Our starting design is a 68-residue minibinder that lays two helices against a DNA-binding response regulator of the NarL/FixJ family, from Actinomycetes. Nothing here is measured: every structure and every outcome is a computed prediction.

The target sequence is: MNRPRYVVGTGADATTVLRRLAREGWRTRESFALPEAAWDVSDARLVLFGRIIDVETVRLAVLAAARGAGVVAVIECESDLGRALLADLSRVGPVVRGVEDGTSDALPLSEEQCQLLERLANGETIAAAAAAEYLSLRTANRRIAQARDALGVTTTREAVLAYIRRRRR

The starting binder is: QMSPKAKAQVKFLKKAKKELQKQLAKAKKNGDKERARLLKEILEIVFRYLIDYGAGEEEYAEFLAKNQ

Predicted complex (target, then binder):
Amino acid sequence: MNRPRYVVGTGADATTVLRRLAREGWRTRESFALPEAAWDVSDARLVLFGRIIDVETVRLAVLAAARGAGVVAVIECESDLGRALLADLSRVGPVVRGVEDGTSDALPLSEEQCQLLERLANGETIAAAAAAEYLSLRTANRRIAQARDALGVTTTREAVLAYIRRRRR
Amino acid sequence: QMSPKAKAQVKFLKKAKKELQKQLAKAKKNGDKERARLLKEILEIVFRYLIDYGAGEEEYAEFLAKNQ
């Protein structure tokens, strides 16, 4: 079985991946440091994760993967650091960009639906949220109804709470 | 004029390089061509990181010549 190597843009996506890996029996550690004495740690079923903001951490993550650890990196994929990480990590083995599989904590919502629910979560009324997004109240209510259906709930309050529980950090 | 952080990274990378060279020699002795190929890829990455700190350019050139 190939060791997990994930590069994601958000902490929420990393949490989704890490929950799945934990269910599969992987141990997780929020650090790219590998203080273990033995070079090869592939038998440990260990996944290292964290946000990467400098080149030194890119290098630690790549070497951890080379030593047989799994990696879940949070980084802007379009950035110079993100491209450098992807290039080197891909030479160690296959890399997934994103949460890639059918089982998902990702919201089944459009970006427009998320924008409205985020405003409601911050305390705006539906009318204020609609005005801020340049929508009629009718259009905003329709999008919120579609969001309720996608989340499997019946009330707008339930949709906002489901959104809060599942949104990216 | 390297910072303490950069010196620690170079020391870490040199240790990784030595271990990888040992594993590559073992993989070649055992005839494990797939592992040898992977270890060469990883060694090249480590050499590039060392060169970014201004270290190991001559050794990297030798590595490339030997493994091309």

On the binder's first helix, Lys5 and Gln9 meet the target's Glu56, Phe12 rests on its Leu63, and Ala16, Glu19, Leu20 and Gln23 gather around its Trp39, in a loop. On the second helix, Leu38, Ile42 and Ile45 cover the target's Val92, Ala66 and Val62. Charged and aromatic side chains along that same helix engage the target's Arg91, Asp88 and Arg59. Each step makes an edit to the best design so far, which I'll call the parent sequence.

We begin with Y49K. The binder's Tyr49 lies against the target's Arg59 and Asp88 and hydrogen-bonds to the aspartate. Once Y49K is introduced, the design is predicted to become a far weaker binder. The variant cannot be placed reliably on the target, so we have no new contacts to inspect. Lysine might pair with the aspartate, but it probably costs too much to remove the ring and put a positive charge beside an arginine. We keep tyrosine.

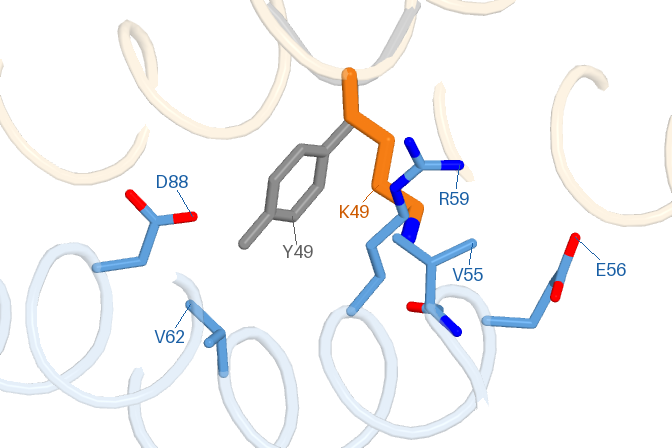
Y49K, overlaid on the parent's pose near target Arg59, Val62 and Asp88, with the old side chain gray, the new one orange and target residues blue. Dashes in these pictures mark polar contacts in a single prediction; some don't hold up in repeat predictions, and the text doesn't count them.

Next is E41W, on the second helix, where the binder's Glu41 forms a salt bridge with the target's Arg91. Against the parent sequence, the E41W variant loses on predicted affinity. Tryptophan does lean on the arginine, but that contact apparently cannot repay the lost charge pair, so glutamate stays.

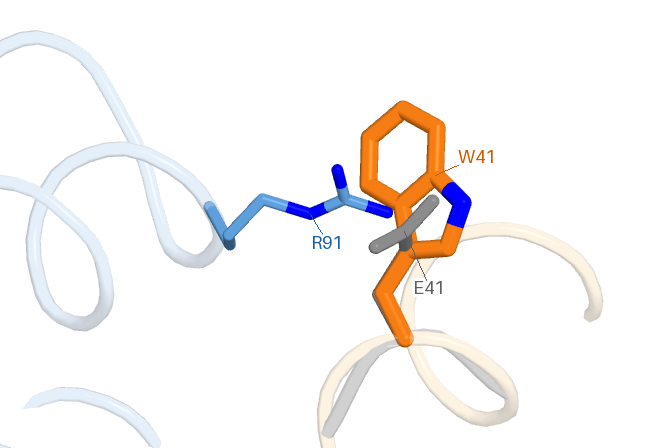
E41W beside target Arg91, with the parent overlaid on the variant's pose.

Now take I51L. The binder's Ile51, also on the second helix, has no lasting contact with the target. Here I51L raises predicted binding. Leucine makes no lasting contact either, so the interface doesn't explain the gain. One possibility is that leucine, which generally suits a helix better than isoleucine does, steadies the binder itself. I51L joins the parent sequence.

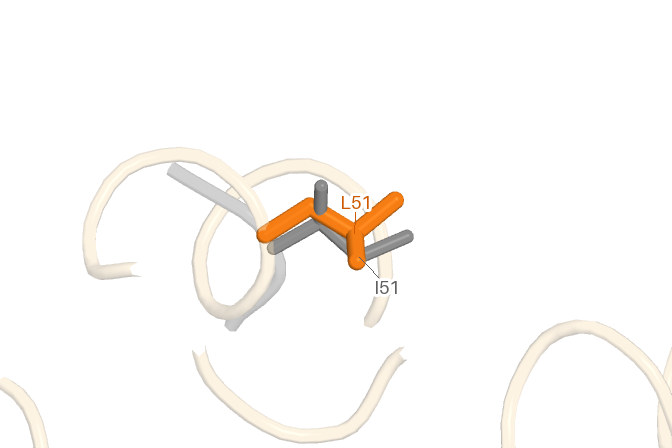
I51L, with no target residue near enough to be drawn.

One position along, we try D52Y. The binder's Asp52 makes a salt bridge to the target's Arg59. Modelled against the target, variant D52Y shows a loss in affinity. Tyrosine rests against the arginine without pairing with its charge, and several contacts along the binder's first helix shift. A bulky ring seems a poor substitute for a compact polar partner, and we drop the edit.

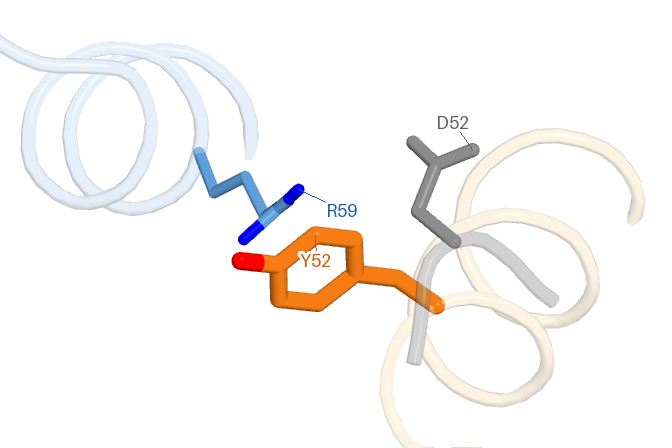
D52Y next to target Arg59.

Over on the first helix comes Q23Y, where the binder's Gln23 touches the target's Trp39. What Q23Y does, basically, is reduce predicted binding. Tyrosine still touches the tryptophan, so the contacts offer no clear reason. Bringing two aromatic rings together evidently guarantees nothing, and glutamine stays.

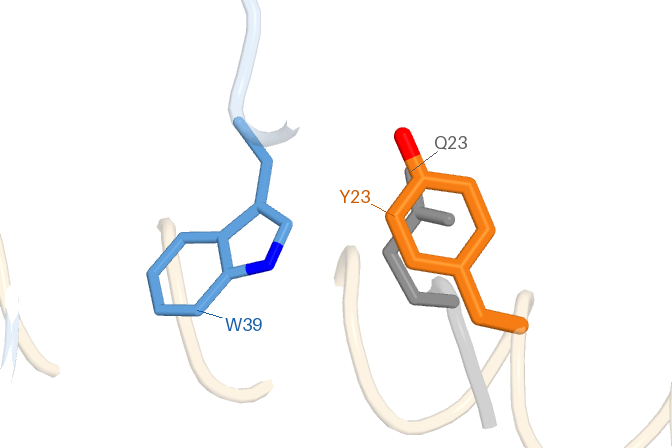
Q23Y alongside target Trp39.

With D52T we return to the binder's Asp52 and its salt bridge to target Arg59. According to the structural model, D52T leaves binding about the same. Threonine hydrogen-bonds to the arginine, while the binder's Tyr53 stops packing against it. Taken with the tyrosine result, this suggests that a small polar group can serve at position 52 even without a charge. The parent sequence is unchanged.

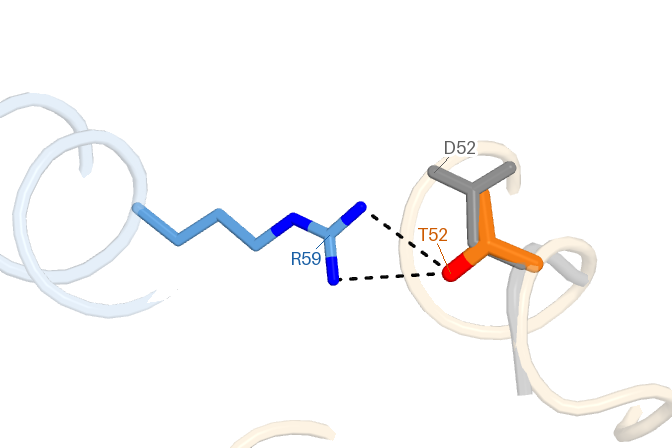
D52T next to target Arg59.

The next step is L38V. The binder's Leu38, early in the second helix, sits against the target's Val92. Once L38V is introduced, we have a weaker binder in the prediction. The new valine only grazes its partner, and the binder's Lys5 loses its contacts with target Asp54 and Glu56. The shorter side chain probably lacks the reach, so we keep leucine.

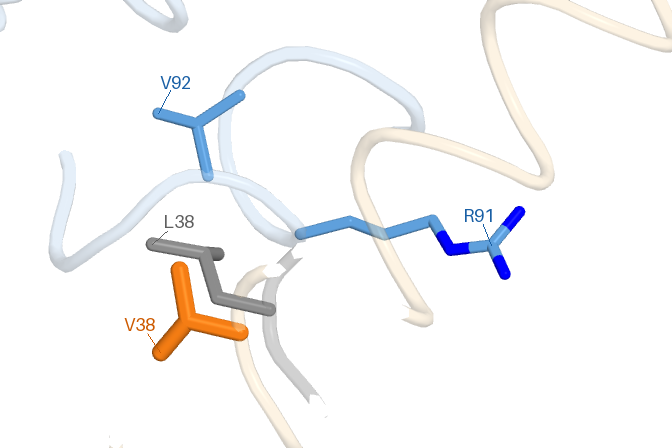
L38V near target Arg91 and Val92.

Now consider Q9M, where the binder's Gln9 lies against the target's Glu56. Against the parent sequence, the Q9M variant roughly ties on computed affinity. Methionine turns to the target's Leu60 and Leu63, natural partners for a hydrophobic chain. Other first-helix contacts come and go, including a loss of binder Gln23 on target Trp39, and the changes may simply cancel. We don't carry it forward.

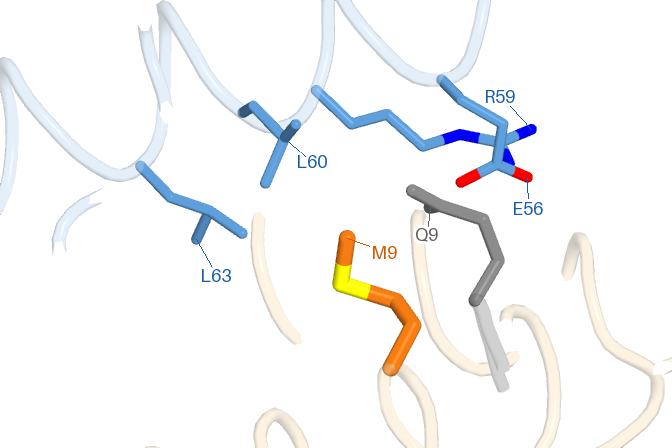
Q9M among target Glu56, Arg59, Leu60 and Leu63.

What about L38I, which swaps the binder's leucine on target Val92 for its isomer? Here L38I lowers predicted binding. Like valine, isoleucine only brushes that residue, and the binder's Lys5 again loses its acidic partners, though some packing appears elsewhere. Both replacements branch right next to the backbone, so leucine's shape may matter as well as its size. Leucine stays.

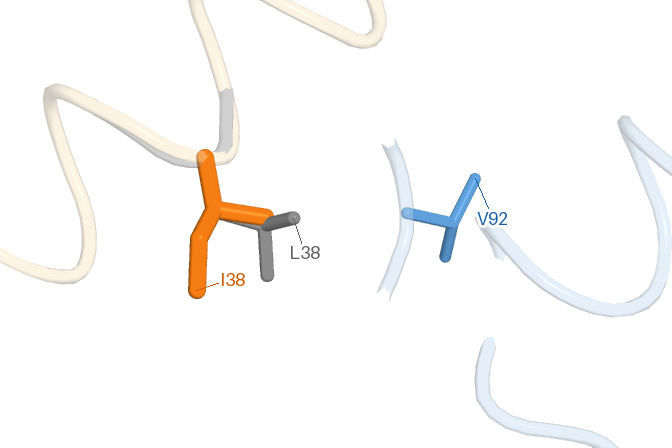
L38I by target Val92, with the parent overlaid on the variant's pose.

Then comes E41D, shortening the binder's glutamate that pairs with target Arg91. Modelled against the target, variant E41D shows essentially no change in affinity. Aspartate keeps the salt bridge and also nestles against the arginine. Set beside E41W, this points to charge mattering more than exact length. The parent sequence stands.

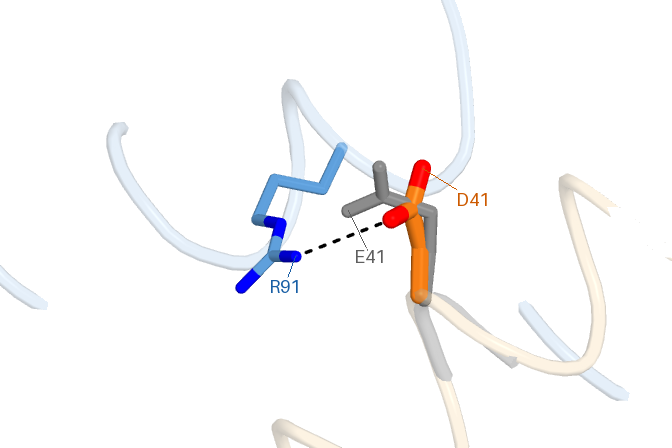
E41D facing target Arg91.

Our next edit is Y49W. Recall that the binder's Tyr49 contacts target Arg59 and Asp88, with a hydrogen bond to the latter. What Y49W does, basically, is boost predicted binding. Tryptophan keeps the arginine contact and the hydrogen bond, and extends onto the target's Val62 and Leu63. Elsewhere, binder Gln9 gains a hydrogen bond to target Arg59 and binder Arg35 pairs with target Asp40, while binder Lys5 and Ala16 let go of target Asp54 and Trp39, respectively.

The likely advantage is a larger ring that covers more hydrophobic surface and still donates a hydrogen bond, a combination lysine cannot offer. The parent sequence now carries Y49W+I51L.

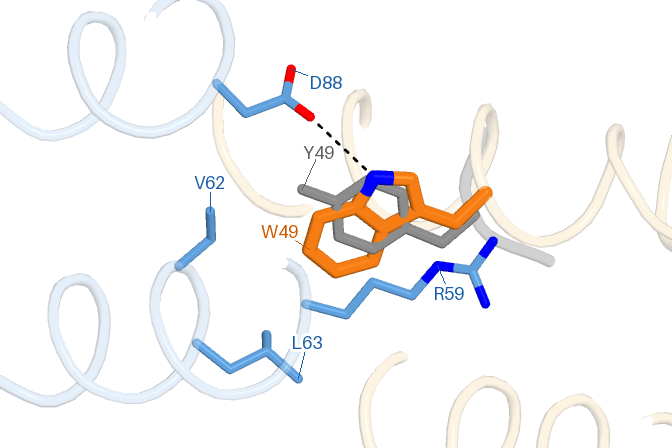
Y49W among target Arg59, Val62, Leu63 and Asp88.

From there we try A16P. The binder's Ala16, in the first helix, now just skims the target's Leu63. According to the structural model, A16P leaves binding largely unaffected. Proline makes fuller contact with the leucine, while binder Asp52 loses its salt bridge to target Arg59. Proline usually strains a helix, so perhaps the added packing offsets a cost. We keep alanine.

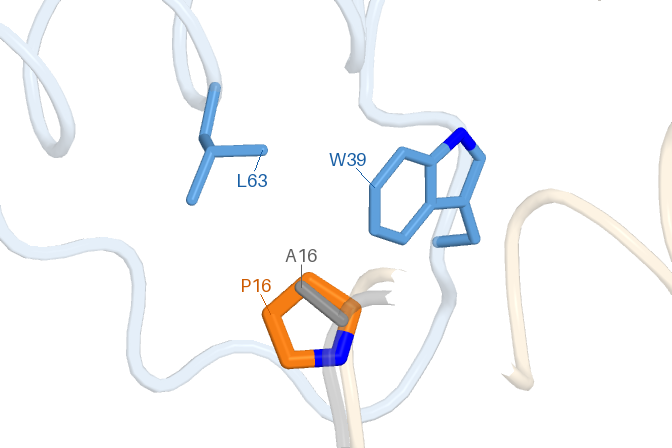
A16P near target Trp39 and Leu63.

E41D now comes up in this new background, where the binder's Glu41 still pairs with target Arg91. Once E41D is introduced, the design is predicted to bind neither more tightly nor more weakly. Aspartate again holds the salt bridge and touches the arginine, supporting the idea that either acid will do. Glutamate remains.

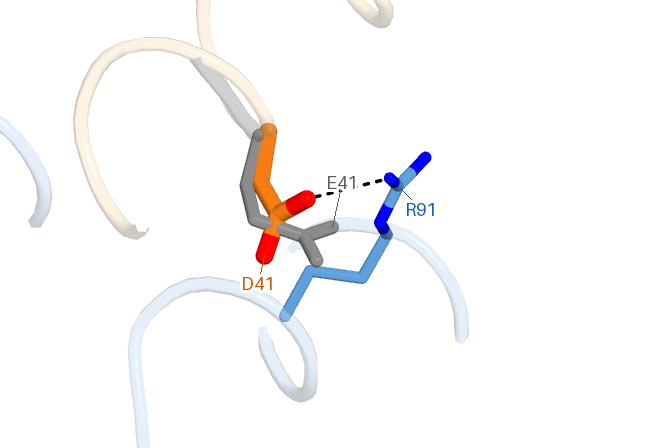
E41D in the Y49W+I51L background, beside target Arg91.

Next we have Q9E. The binder's Gln9 touches target Glu56 and hydrogen-bonds to target Arg59. Against the parent sequence, the Q9E variant comes out about level on predicted affinity. Glutamate contacts both and forms a salt bridge with the arginine, but the binder's Asp52 loses its own bridge there. We may just be trading one charge pair for another, and the edit is set aside.

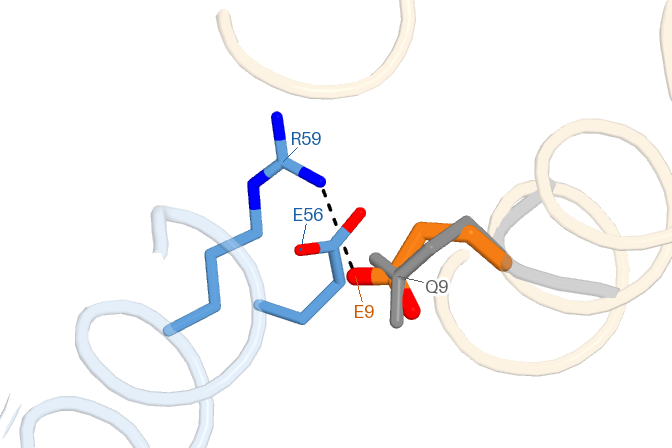
Q9E with target Glu56 and Arg59.

R37D reverses a charge on the second helix, where the binder's Arg37 has no regular partner on the target. Here R37D keeps predicted binding steady. Aspartate finds no partner either, which presumably explains the indifference. Arginine stays.

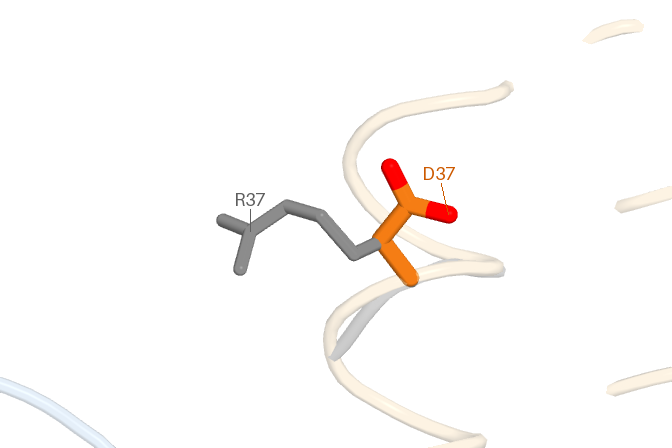
R37D, with no target residue within drawing distance.

K18D makes a similar reversal on the first helix, at the binder's Lys18, also without a stable target contact. Modelled against the target, variant K18D shows no real change in affinity. The aspartate stays out of the interface. Elsewhere, binder Ala16 settles onto target Leu63 and binder Asp52 loses its bridge to target Arg59, apparently with little net effect. We keep lysine.

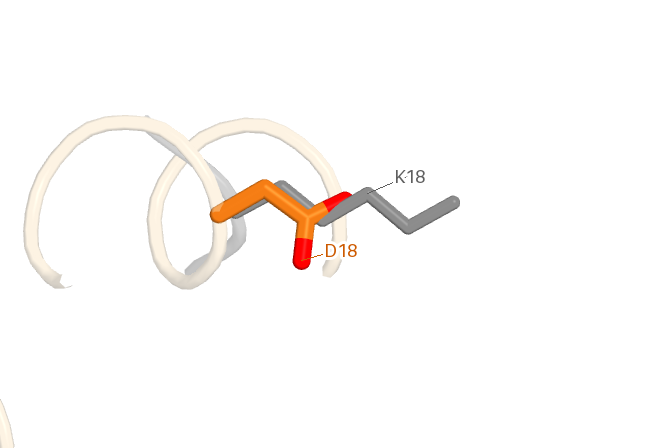
K18D, with no target residue close enough to show.

Now take I45Y. The binder's Ile45, midway along the second helix, fits against the target's Asp88 and Arg91. What I45Y does, basically, is cut predicted binding sharply. Tyrosine touches both residues and even adds a hydrogen bond to the aspartate. But binder Leu38 leaves target Val92, binder Glu44 loses its salt bridge to target Arg91, and binder Gln9 loses its hydrogen bond to target Arg59. The ring is probably too large for this spot and pushes the surrounding interface out of position. Isoleucine stays.

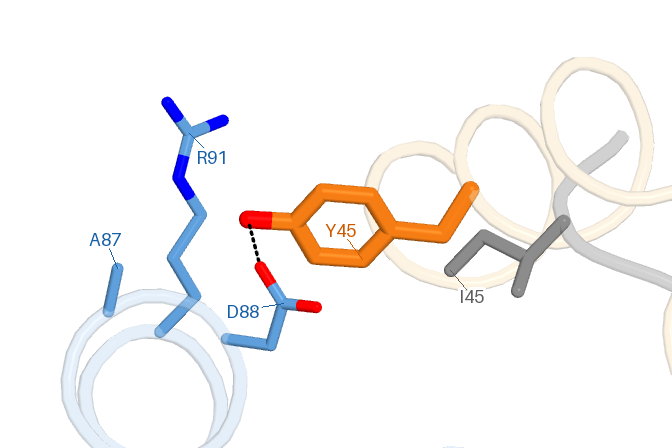
I45Y by target Ala87, Asp88 and Arg91.

That leaves Y49W+I51L as the best design, predicted to bind far better than the start. Its sequence is: QMSPKAKAQVKFLKKAKKELQKQLAKAKKNGDKERARLLKEILEIVFRWLLDYGAGEEEYAEFLAKNQ

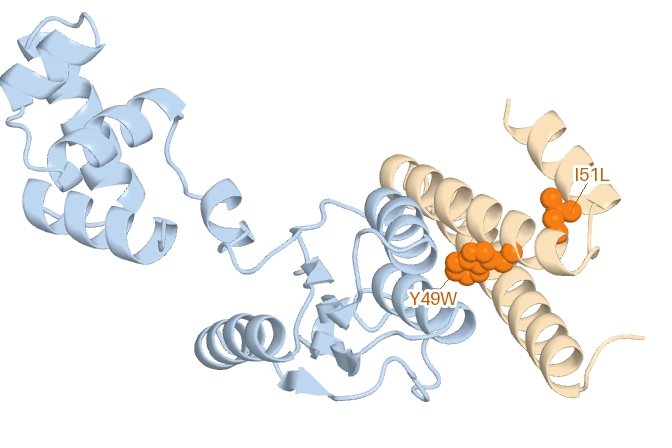
The whole final complex, with the target pale blue, the binder pale orange and the Y49W+I51L side chains as orange spheres.

So what does this target want? The predictions favor a large aromatic hydrogen-bond donor at binder position 49, where tryptophan spans the target's Arg59, Val62, Leu63 and Asp88. They favor isoleucine over tyrosine at binder position 45, and leucine at 38 to reach target Val92. For the target's arginines, they favor either acid at binder position 41, facing Arg91, and a small polar residue at 52, facing Arg59. Glutamine is preferred to tyrosine at binder position 23, beside target Trp39, and leucine helps at 51 without any steady contact.

Binder positions 9, 16, 18 and 37 tolerate the edits tried, with no predicted gain. What the predictions tell us to avoid is lysine at 49, valine or isoleucine at 38, and bulky rings at 23, 41, 52 and especially 45.